# Mutating a minibinder against a RelE family toxin

The target is a bacterial RelE family toxin, the toxin component of a toxin-antitoxin system.

Target sequence: MNMKVVYSEVVESFIQKINSNDSGRLARTKEFFESYGFQIGPKYIKKIRESLWELRTGKIRLFLYIKGNIAFGVHILYKKSQKLPKKDIKLAVKRSETI

Starting binder sequence: MAEEIVERLKGMTVEEAVSYLAREAERINREGRRGLRAIFRFRPPEEGEEKLKVFLHIKRGGRTVLTIRVKLLIGEPPEIEVEEEE

Folding the sequences together gives this model.
Amino acid sequence: MNMKVVYSEVVESFIQKINSNDSGRLARTKEFFESYGFQIGPKYIKKIRESLWELRTGKIRLFLYIKGNIAFGVHILYKKSQKLPKKDIKLAVKRSETI
Amino acid sequence: MAEEIVERLKGMTVEEAVSYLAREAERINREGRRGLRAIFRFRPPEEGEEKLKVFLHIKRGGRTVLTIRVKLLIGEPPEIEVEEEE
């Protein structure tokens, strides 16, 4: 089962600004998810709510709105604490509603 | 290439257009014709905006040679712009 991850402009801009170790790690995790989908397990992919998932790699959290076999990267951040900030979840939800 | 994509976008819903353009980018990259690469991007509306923007960028040798920009709103036809370089 092949997934396809696509990035919003804001996610792409964030990725361009982070160091190469983090961006490389994210690229590998993205490819892992594209190849194996949800089988990669909760270390890498966690459900937030209906259709909205969190791809995890190191300190990076990438919000994916998933519809069919396409995963839309709508928001991304460096995790600073154990909890995801509520405003980031709300932003990801709001952006997903336009898709 | 651009004319075919524009023609197919006509009459599509938001979901159809996004899916089509993402798959078109995959097709272009898989075929690898004449060194062409495709990048699909989307931009949810920012404050004061209503429409989702979707982009298909065609590159050759790292330079963008074609951009198809589509503005999408539920219940309205796609608004399509084409920008060619060189």
């Amino acid at each position: 089962m092949n997934m396809k991850v696509v990035y919003s402009e804001v996610v792409e801009s964030f990725i361009q600004k982070i160091n190469s170790n983090d961006s490389g790690r994210l690229a590998r995790t993205k490819e892992f998810f594209e190849s194996y989908g949800f089988q990669i397990g909760p270390k890498y992919i966690k459900k937030i709510r209906e259709s909205l998932w969190e791809l995890r790699t190191g300190k990076i959290r990438l919000f994916l709105y998933i519809k069919g076999n396409i995963a839309f990267g709508v928001h991304i951040l460096y995790k600073k604490s154990q909890k995801l900030p509520k405003k980031d979840i709300k932003l990801a939800v709001k952006r997903s509603e336009t898709i | 290439m651009a004319e075919e994509i524009v023609e197919r976008l006509k009459g599509m819903t938001v979901e159809e257009a996004v899916s089509y353009l993402a798959r078109e980018a995959e097709r272009i990259n898989r075929e690898g014709r004449r060194g062409l690469r495709a990048i699909f991007r989307f931009r949810p509306p920012e404050e004061g905006e209503e429409k989702l923007k979707v982009f298909l960028h065609i590159k050759r040798g790292g330079r963008t040679v074609l951009t198809i920009r589509v503005k999408l709103l539920i219940g309205e036809p796609p608004e399509i712009e084409v920008e060619e370089e060189e």

All structures and binding outcomes here are computed predictions, not measurements.

## 1. Pro44→Arg

Binder Pro44 sits in a loop against target Arg95. How does Pro44→Arg change binding?

It erodes predicted binding, and the mutant cannot be placed reliably on the target. A likely cause is repulsion between the new arginine and target Arg95.

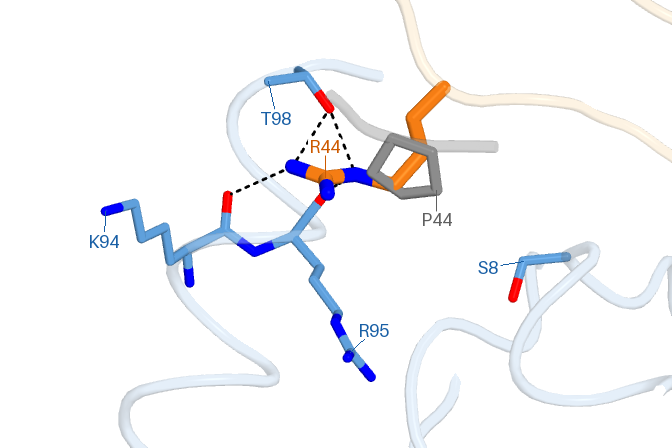
Pro44→Arg, with the old side chain gray, the new one orange, and target Ser8, Lys94, Arg95 and Thr98 blue. Each close-up shows one of several predicted models, with close polar atoms joined by dashes; some don't hold up in repeat predictions, and the text doesn't count them.

## 2. Glu26→Leu

Glu26, in the binder's second helix, rests against target Lys4. Would the Glu26→Leu mutant bind better or worse than the parent sequence, the best design so far?

Neither; predicted binding is about the same, so Glu26 stays. Leucine also touches Lys4, suggesting that contact with the lysine's hydrocarbon stem can serve without an opposite charge.

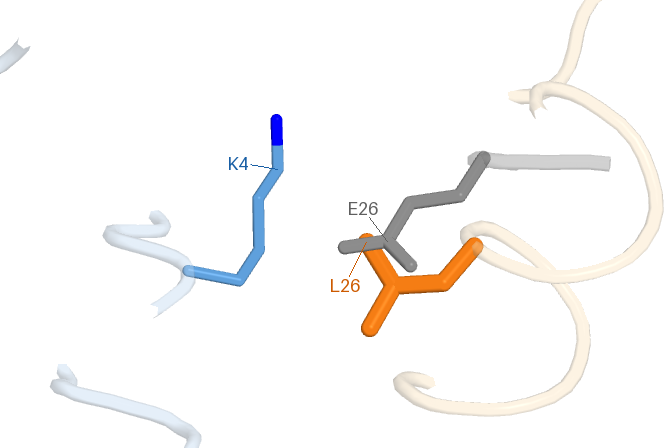
Glu26→Leu beside target Lys4.

## 3. Phe42→Gln

Phe42, in the binder's first strand, contacts target Val6, Tyr7, Ser8, Phe72 and Val74, and forms a backbone hydrogen bond with target Glu9. True or false: Phe42→Gln would boost affinity.

False; predicted affinity goes down, and no dependable binding arrangement emerges. A polar amide is probably a poor substitute for an aromatic ring on this largely hydrophobic patch.

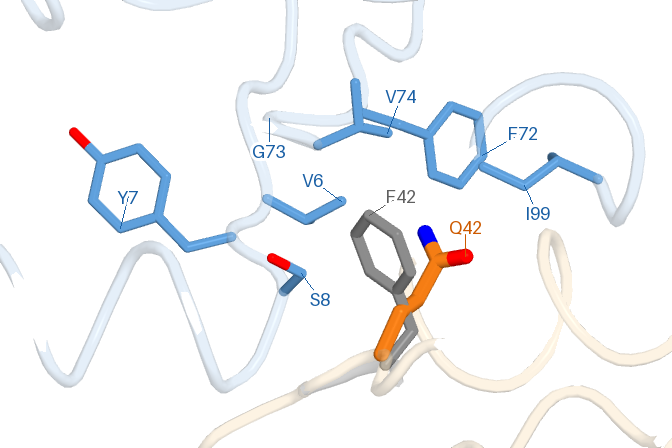
Phe42→Gln laid onto the parent's pose, with target Val6, Tyr7, Ser8, Phe72, Gly73, Val74 and Ile99.

## 4. Arg41→Glu

Arg41, also in the binder's first strand, lies against target Glu9. Is binding better after Arg41→Glu, or not?

It is predicted to be worse, and the mutant's position on the target is uncertain. The mutation reverses a charge near target Glu9 and Glu12, which probably repel the new carboxylate.

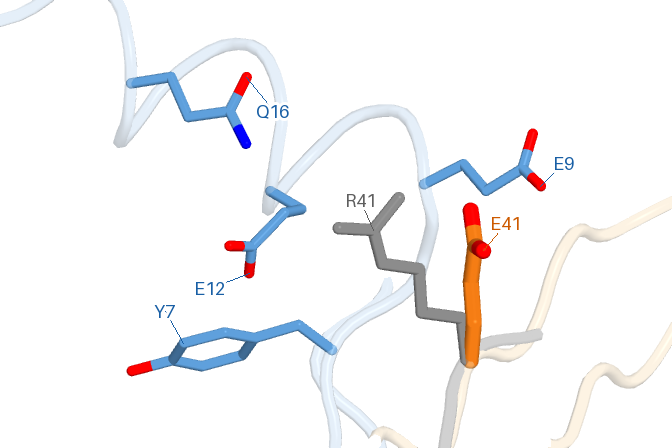
Arg41→Glu laid onto the parent's pose, with target Tyr7, Glu9, Glu12 and Gln16.

## 5. Pro44→Ser

The binder's loop still has Pro44 touching target Arg95. Does Pro44→Ser leave binding unchanged?

Yes, predicted binding is essentially unchanged, and the parent sequence stays. Serine keeps the contact with Arg95. The proline ring thus seems dispensable, and arginine's trouble here more likely comes from its charge or bulk.

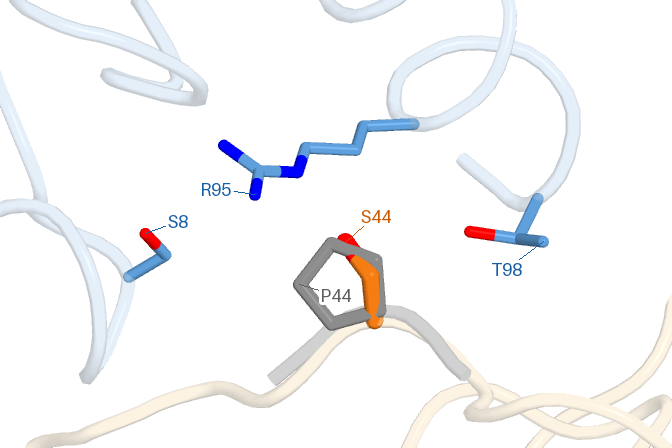
Pro44→Ser with target Ser8, Arg95 and Thr98.

## 6. Phe42→Ser

Binder Phe42 covers the target patch around Val6, Phe72 and Val74. What does Phe42→Ser do to binding?

It weakens modelled binding, leaving no well-defined complex. Serine is small and polar, so it presumably leaves empty most of the space that the ring fills.

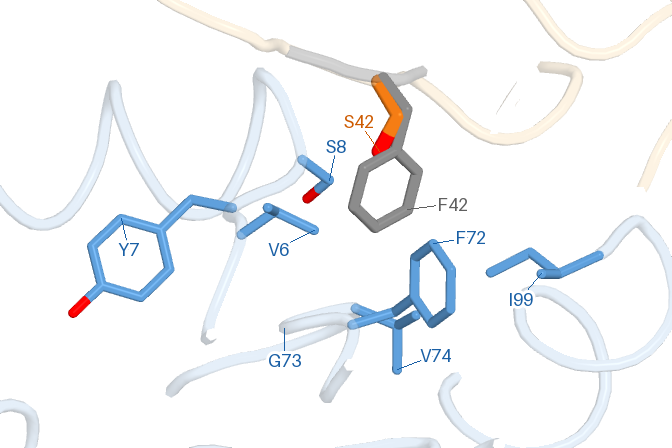
Phe42→Ser laid onto the parent's pose, with target residues including Val6, Phe72 and Val74.

## 7. Arg43→Pro

Arg43, in the binder's first strand, touches target Glu9 and forms a salt bridge with it. Would the Arg43→Pro mutant bind better or worse than the parent sequence?

Worse, by prediction, and its placement is unreliable. Proline cannot make the salt bridge, but it also restricts the backbone and lacks an amide hydrogen, so it may distort the strand beside binder Phe42. This mutant alone cannot separate those effects.

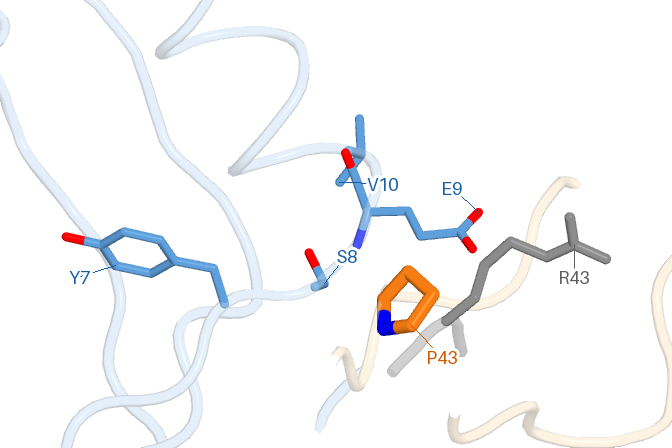
Arg43→Pro laid onto the parent's pose, with target Tyr7, Ser8, Glu9 and Val10.

## 8. Phe42→Pro

Besides its side-chain contacts, binder Phe42 pairs its backbone with that of target Glu9. True or false: Phe42→Pro would raise affinity.

False; computed affinity falls, and the binder finds no convincing position. Proline probably does harm twice over, removing the aromatic ring and disrupting the backbone pairing between the chains.

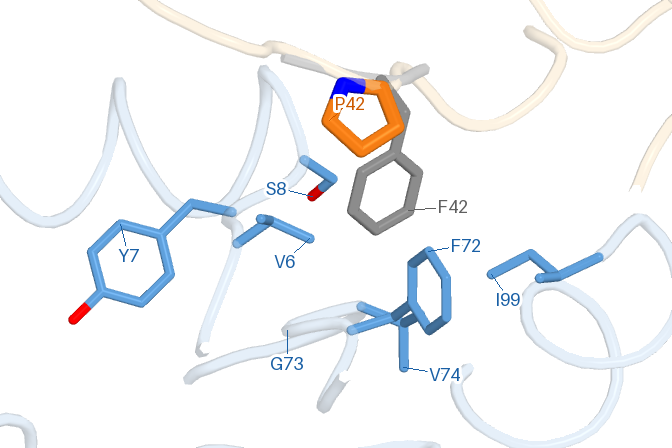
Phe42→Pro laid onto the parent's pose, with target residues including Val6, Tyr7, Ser8 and Phe72.

## 9. Val14→Thr

Val14, in the binder's second helix, only grazes target Thr98. Is binding better after Val14→Thr, or not?

No, it is expected to be worse, and the modelled complex becomes uncertain. So faint a contact does not explain the loss. Threonine swaps a methyl group for a hydroxyl, which might disturb the binder's own packing.

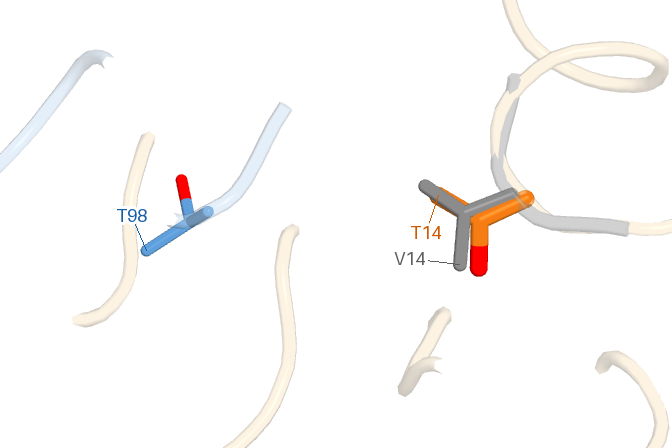
Val14→Thr laid onto the parent's pose, with target Thr98.

## 10. Arg23→Glu

Arg23, further along the same binder helix, makes marginal contact with target Asn69. Does Arg23→Glu leave binding unchanged?

No, predicted binding goes up, and this mutant becomes the parent sequence. Glu23 lies against target Lys4, and the binder shifts. Binder Glu15 moves from target Lys67 to Ile70, binder Val18 trades target Phe72 for Val6 and Ile70, and binder Pro44 leaves target Arg95. Replacing a positive charge with a negative one near Lys4 plausibly lets the helix settle more favorably.

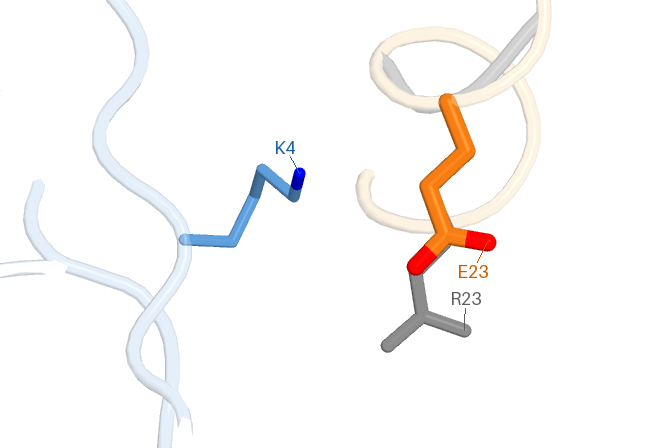
Arg23→Glu beside target Lys4, with the old binder laid onto the new pose.

## 11. Phe42→Met

Binder Phe42 now contacts target Val6, Tyr7, Ser8, Phe72, Gly73, Val74 and Ile99, and shares backbone hydrogen bonds with target Tyr7 and Glu9. How does Phe42→Met change binding?

It erodes predicted binding severely, and no trustworthy complex results. Methionine is hydrophobic but flexible, so greasiness alone seems insufficient. Together with the glutamine, serine and proline mutants, this suggests that the patch needs the ring's broad, rigid shape.

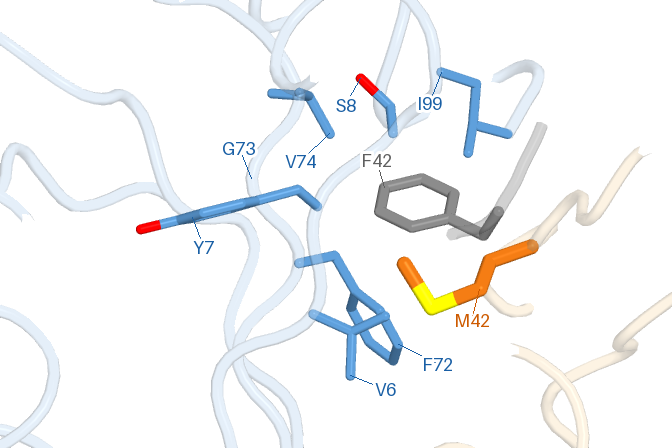
Phe42→Met with target Val6, Tyr7, Ser8, Phe72, Gly73, Val74 and Ile99.

## 12. Arg41→Val

In the current parent sequence, Arg41 touches target Glu9 and forms a salt bridge with it. Would the Arg41→Val mutant bind better or worse?

It is predicted to bind far better, and it becomes the parent sequence. Val41 nestles against target Ser8, Glu9 and Glu12, while the backbone of binder Pro45 gains a hydrogen bond to target Thr98. Branched at its β-carbon, valine favors strands and may steady the segment carrying binder Phe42. Its compact fit apparently outweighs the lost salt bridge, without the repulsion suspected for glutamate.

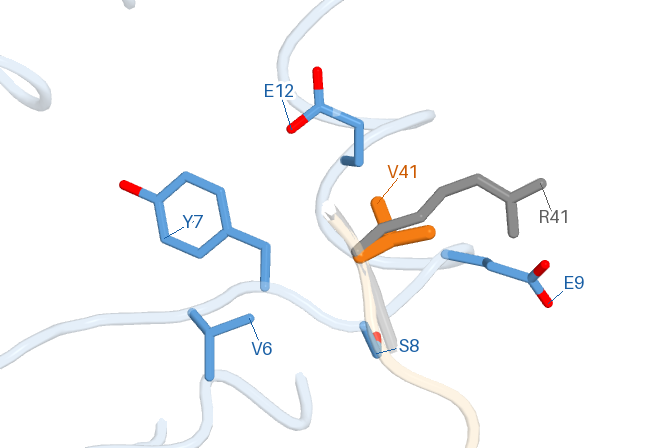
Arg41→Val with target Val6, Tyr7, Ser8, Glu9 and Glu12.

## 13. Ile80→Leu

Ile80, in the binder's fourth strand, has no consistent contact with the target. True or false: Ile80→Leu would boost affinity.

False; predicted affinity goes down, so Ile80 stays. Leucine makes no lasting contact either, yet binder Glu26 loses a salt bridge with target Lys4, and binder Pro45 loses its hydrogen bond to target Thr98. The effect looks indirect, perhaps passed on through altered packing within the binder.

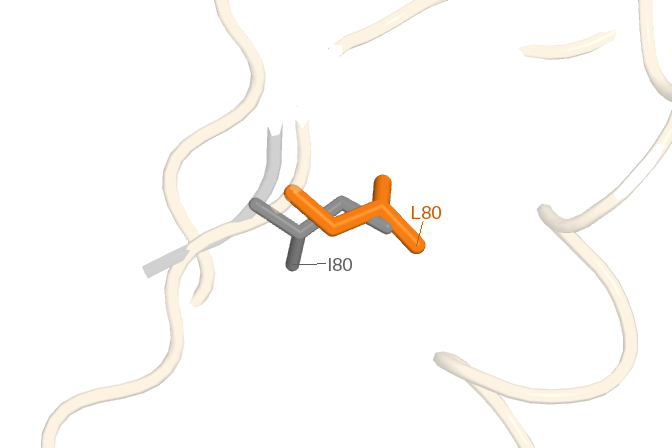
Ile80→Leu, with no target residue close enough to be drawn.

## 14. Ile39→Val

Ile39, in the binder's first strand, leans on target Glu12. Is binding better after Ile39→Val, or not?

Not better; predicted binding is about level, and Ile39 stays. Valine still reaches Glu12 and is also β-branched, so isoleucine's extra carbon seems to add little.

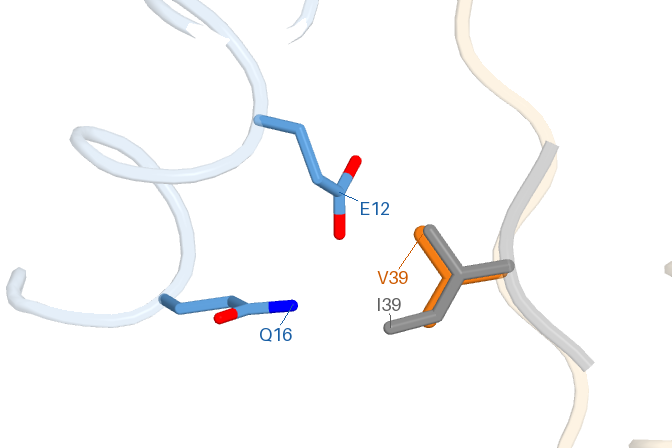
Ile39→Val with target Glu12 and Gln16.

## 15. Ser19→Ile

Ser19, in the binder's second helix, just brushes target Lys4, Asn69 and Ile70. Does Ser19→Ile leave binding unchanged?

No, computed binding goes up, and the mutation joins the parent sequence. Ile19 sits against target Ile70, and binder Glu15 gains hydrogen bonds to the backbone and side chain of target Asn69. The larger nonpolar residue probably makes a hydrophobic contact that serine cannot, which may also help position Glu15.

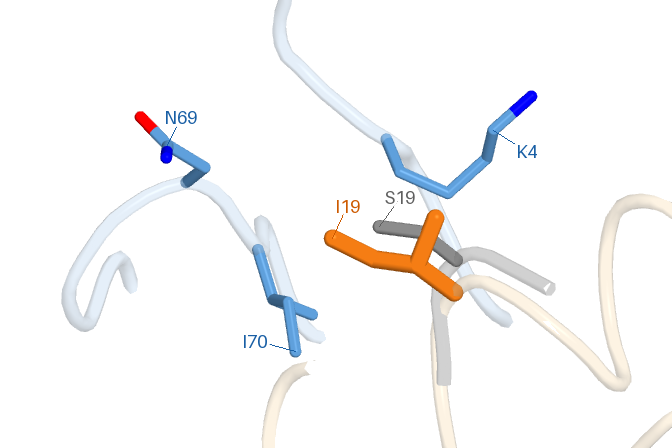
Ser19→Ile with target Lys4, Asn69 and Ile70.

## 16. Phe55→Met

Phe55, in the binder's second strand, scarcely reaches target Glu9. What does Phe55→Met do to binding?

It leaves predicted binding much as it is, and Phe55 stays. Methionine makes fuller contact with Glu9, but a nonpolar chain probably gains little from touching this charged residue.

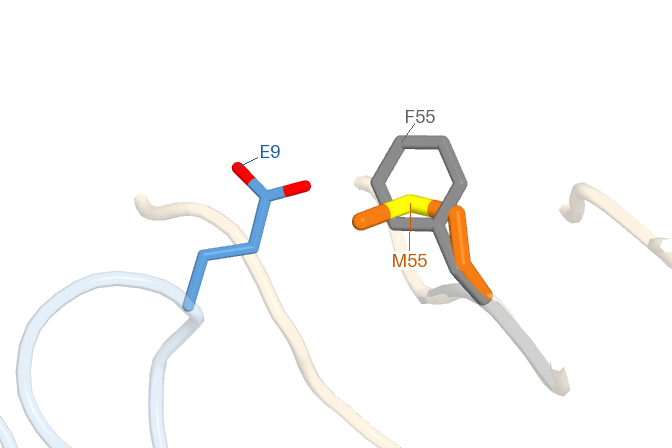
Phe55→Met beside target Glu9.

## 17. Arg43→Val

Binder Arg43 still forms a salt bridge with target Glu9. Would the Arg43→Val mutant bind better or worse than the parent sequence?

Neither; the prediction is about the same, so Arg43 stays. Valine rests against Glu9, and the charge pair appears dispensable. Although the parent sequence has changed in between, this suggests that proline's penalty here comes mainly from its effect on the backbone.

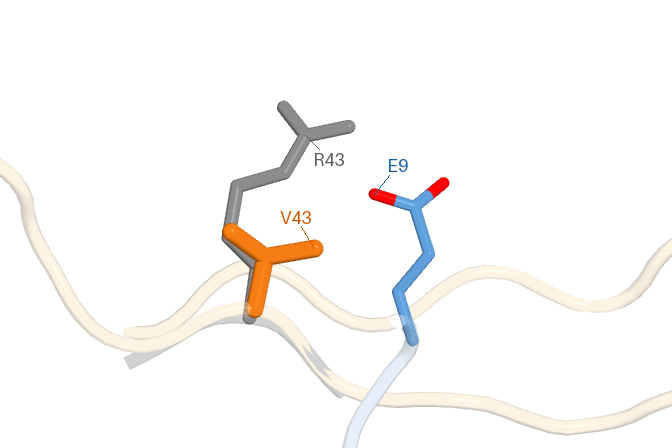
Arg43→Val beside target Glu9.

## 18. Ile39→Val

With Ile19 now in the parent sequence, binder Ile39 still touches target Glu12. True or false: Ile39→Val would boost affinity in this setting.

False; expected affinity stays roughly level, and the mutation is not kept. Valine again preserves the Glu12 contact, so either branched residue seems to serve.

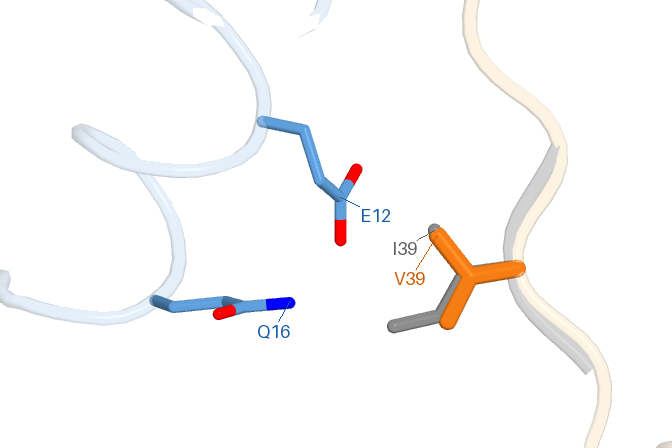
Ile39→Val with target residues Glu12 and Gln16.

## What this target wants from a binder

The best design carries Ser19→Ile, Arg23→Glu and Arg41→Val. It is predicted to bind far better than the starting binder, and its interface is modelled with confidence.

Final binder sequence: MAEEIVERLKGMTVEEAVIYLAEEAERINREGRRGLRAIFVFRPPEEGEEKLKVFLHIKRGGRTVLTIRVKLLIGEPPEIEVEEEE

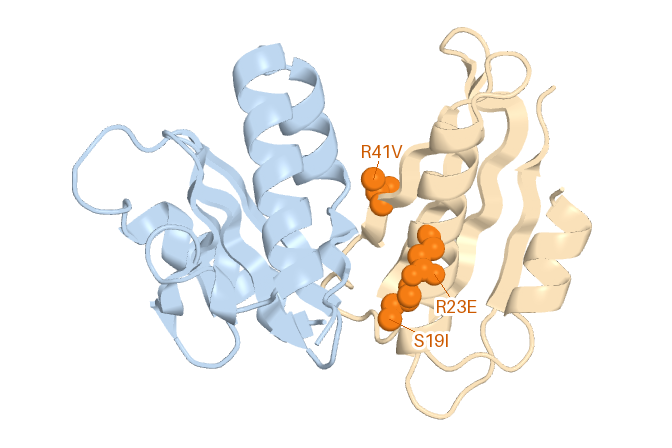
The whole final complex, with the target pale blue, the binder pale orange, and side chains that differ from the start as orange spheres.

The predictions favor a binder strand that pairs with the backbone of target Tyr7 and Glu9 and sets Phe42 onto the patch around target Val6, Phe72, Val74 and Ile99. Beside it, binder position 41 does best with a compact, β-branched valine. Binder Phe40 adds contact with target Val6, binder Pro45 with target Thr98, and binder Leu52 with target Phe72, though none of these is tested by mutation.

On the binder's second helix, the predictions favor hydrophobic Ile19 alongside Val18, both against target Ile70, with binder Glu15 hydrogen bonding to target Asn69. They also prefer glutamate to arginine at binder position 23, near target Lys4. Glu23 is not among the final design's main contacts, so it may act through longer-range charge effects.

Other binder positions are more forgiving: predicted binding holds with leucine at 26, valine at 39 or 43, serine at 44 and methionine at 55. The binder changes that the predictions disfavor are replacing Phe42, putting proline in the pairing strand, and placing like charges together, as with glutamate at 41 or arginine at 44. They also favor keeping Val14 and Ile80, where even conservative mutations lower predicted binding despite little or no contact with the target.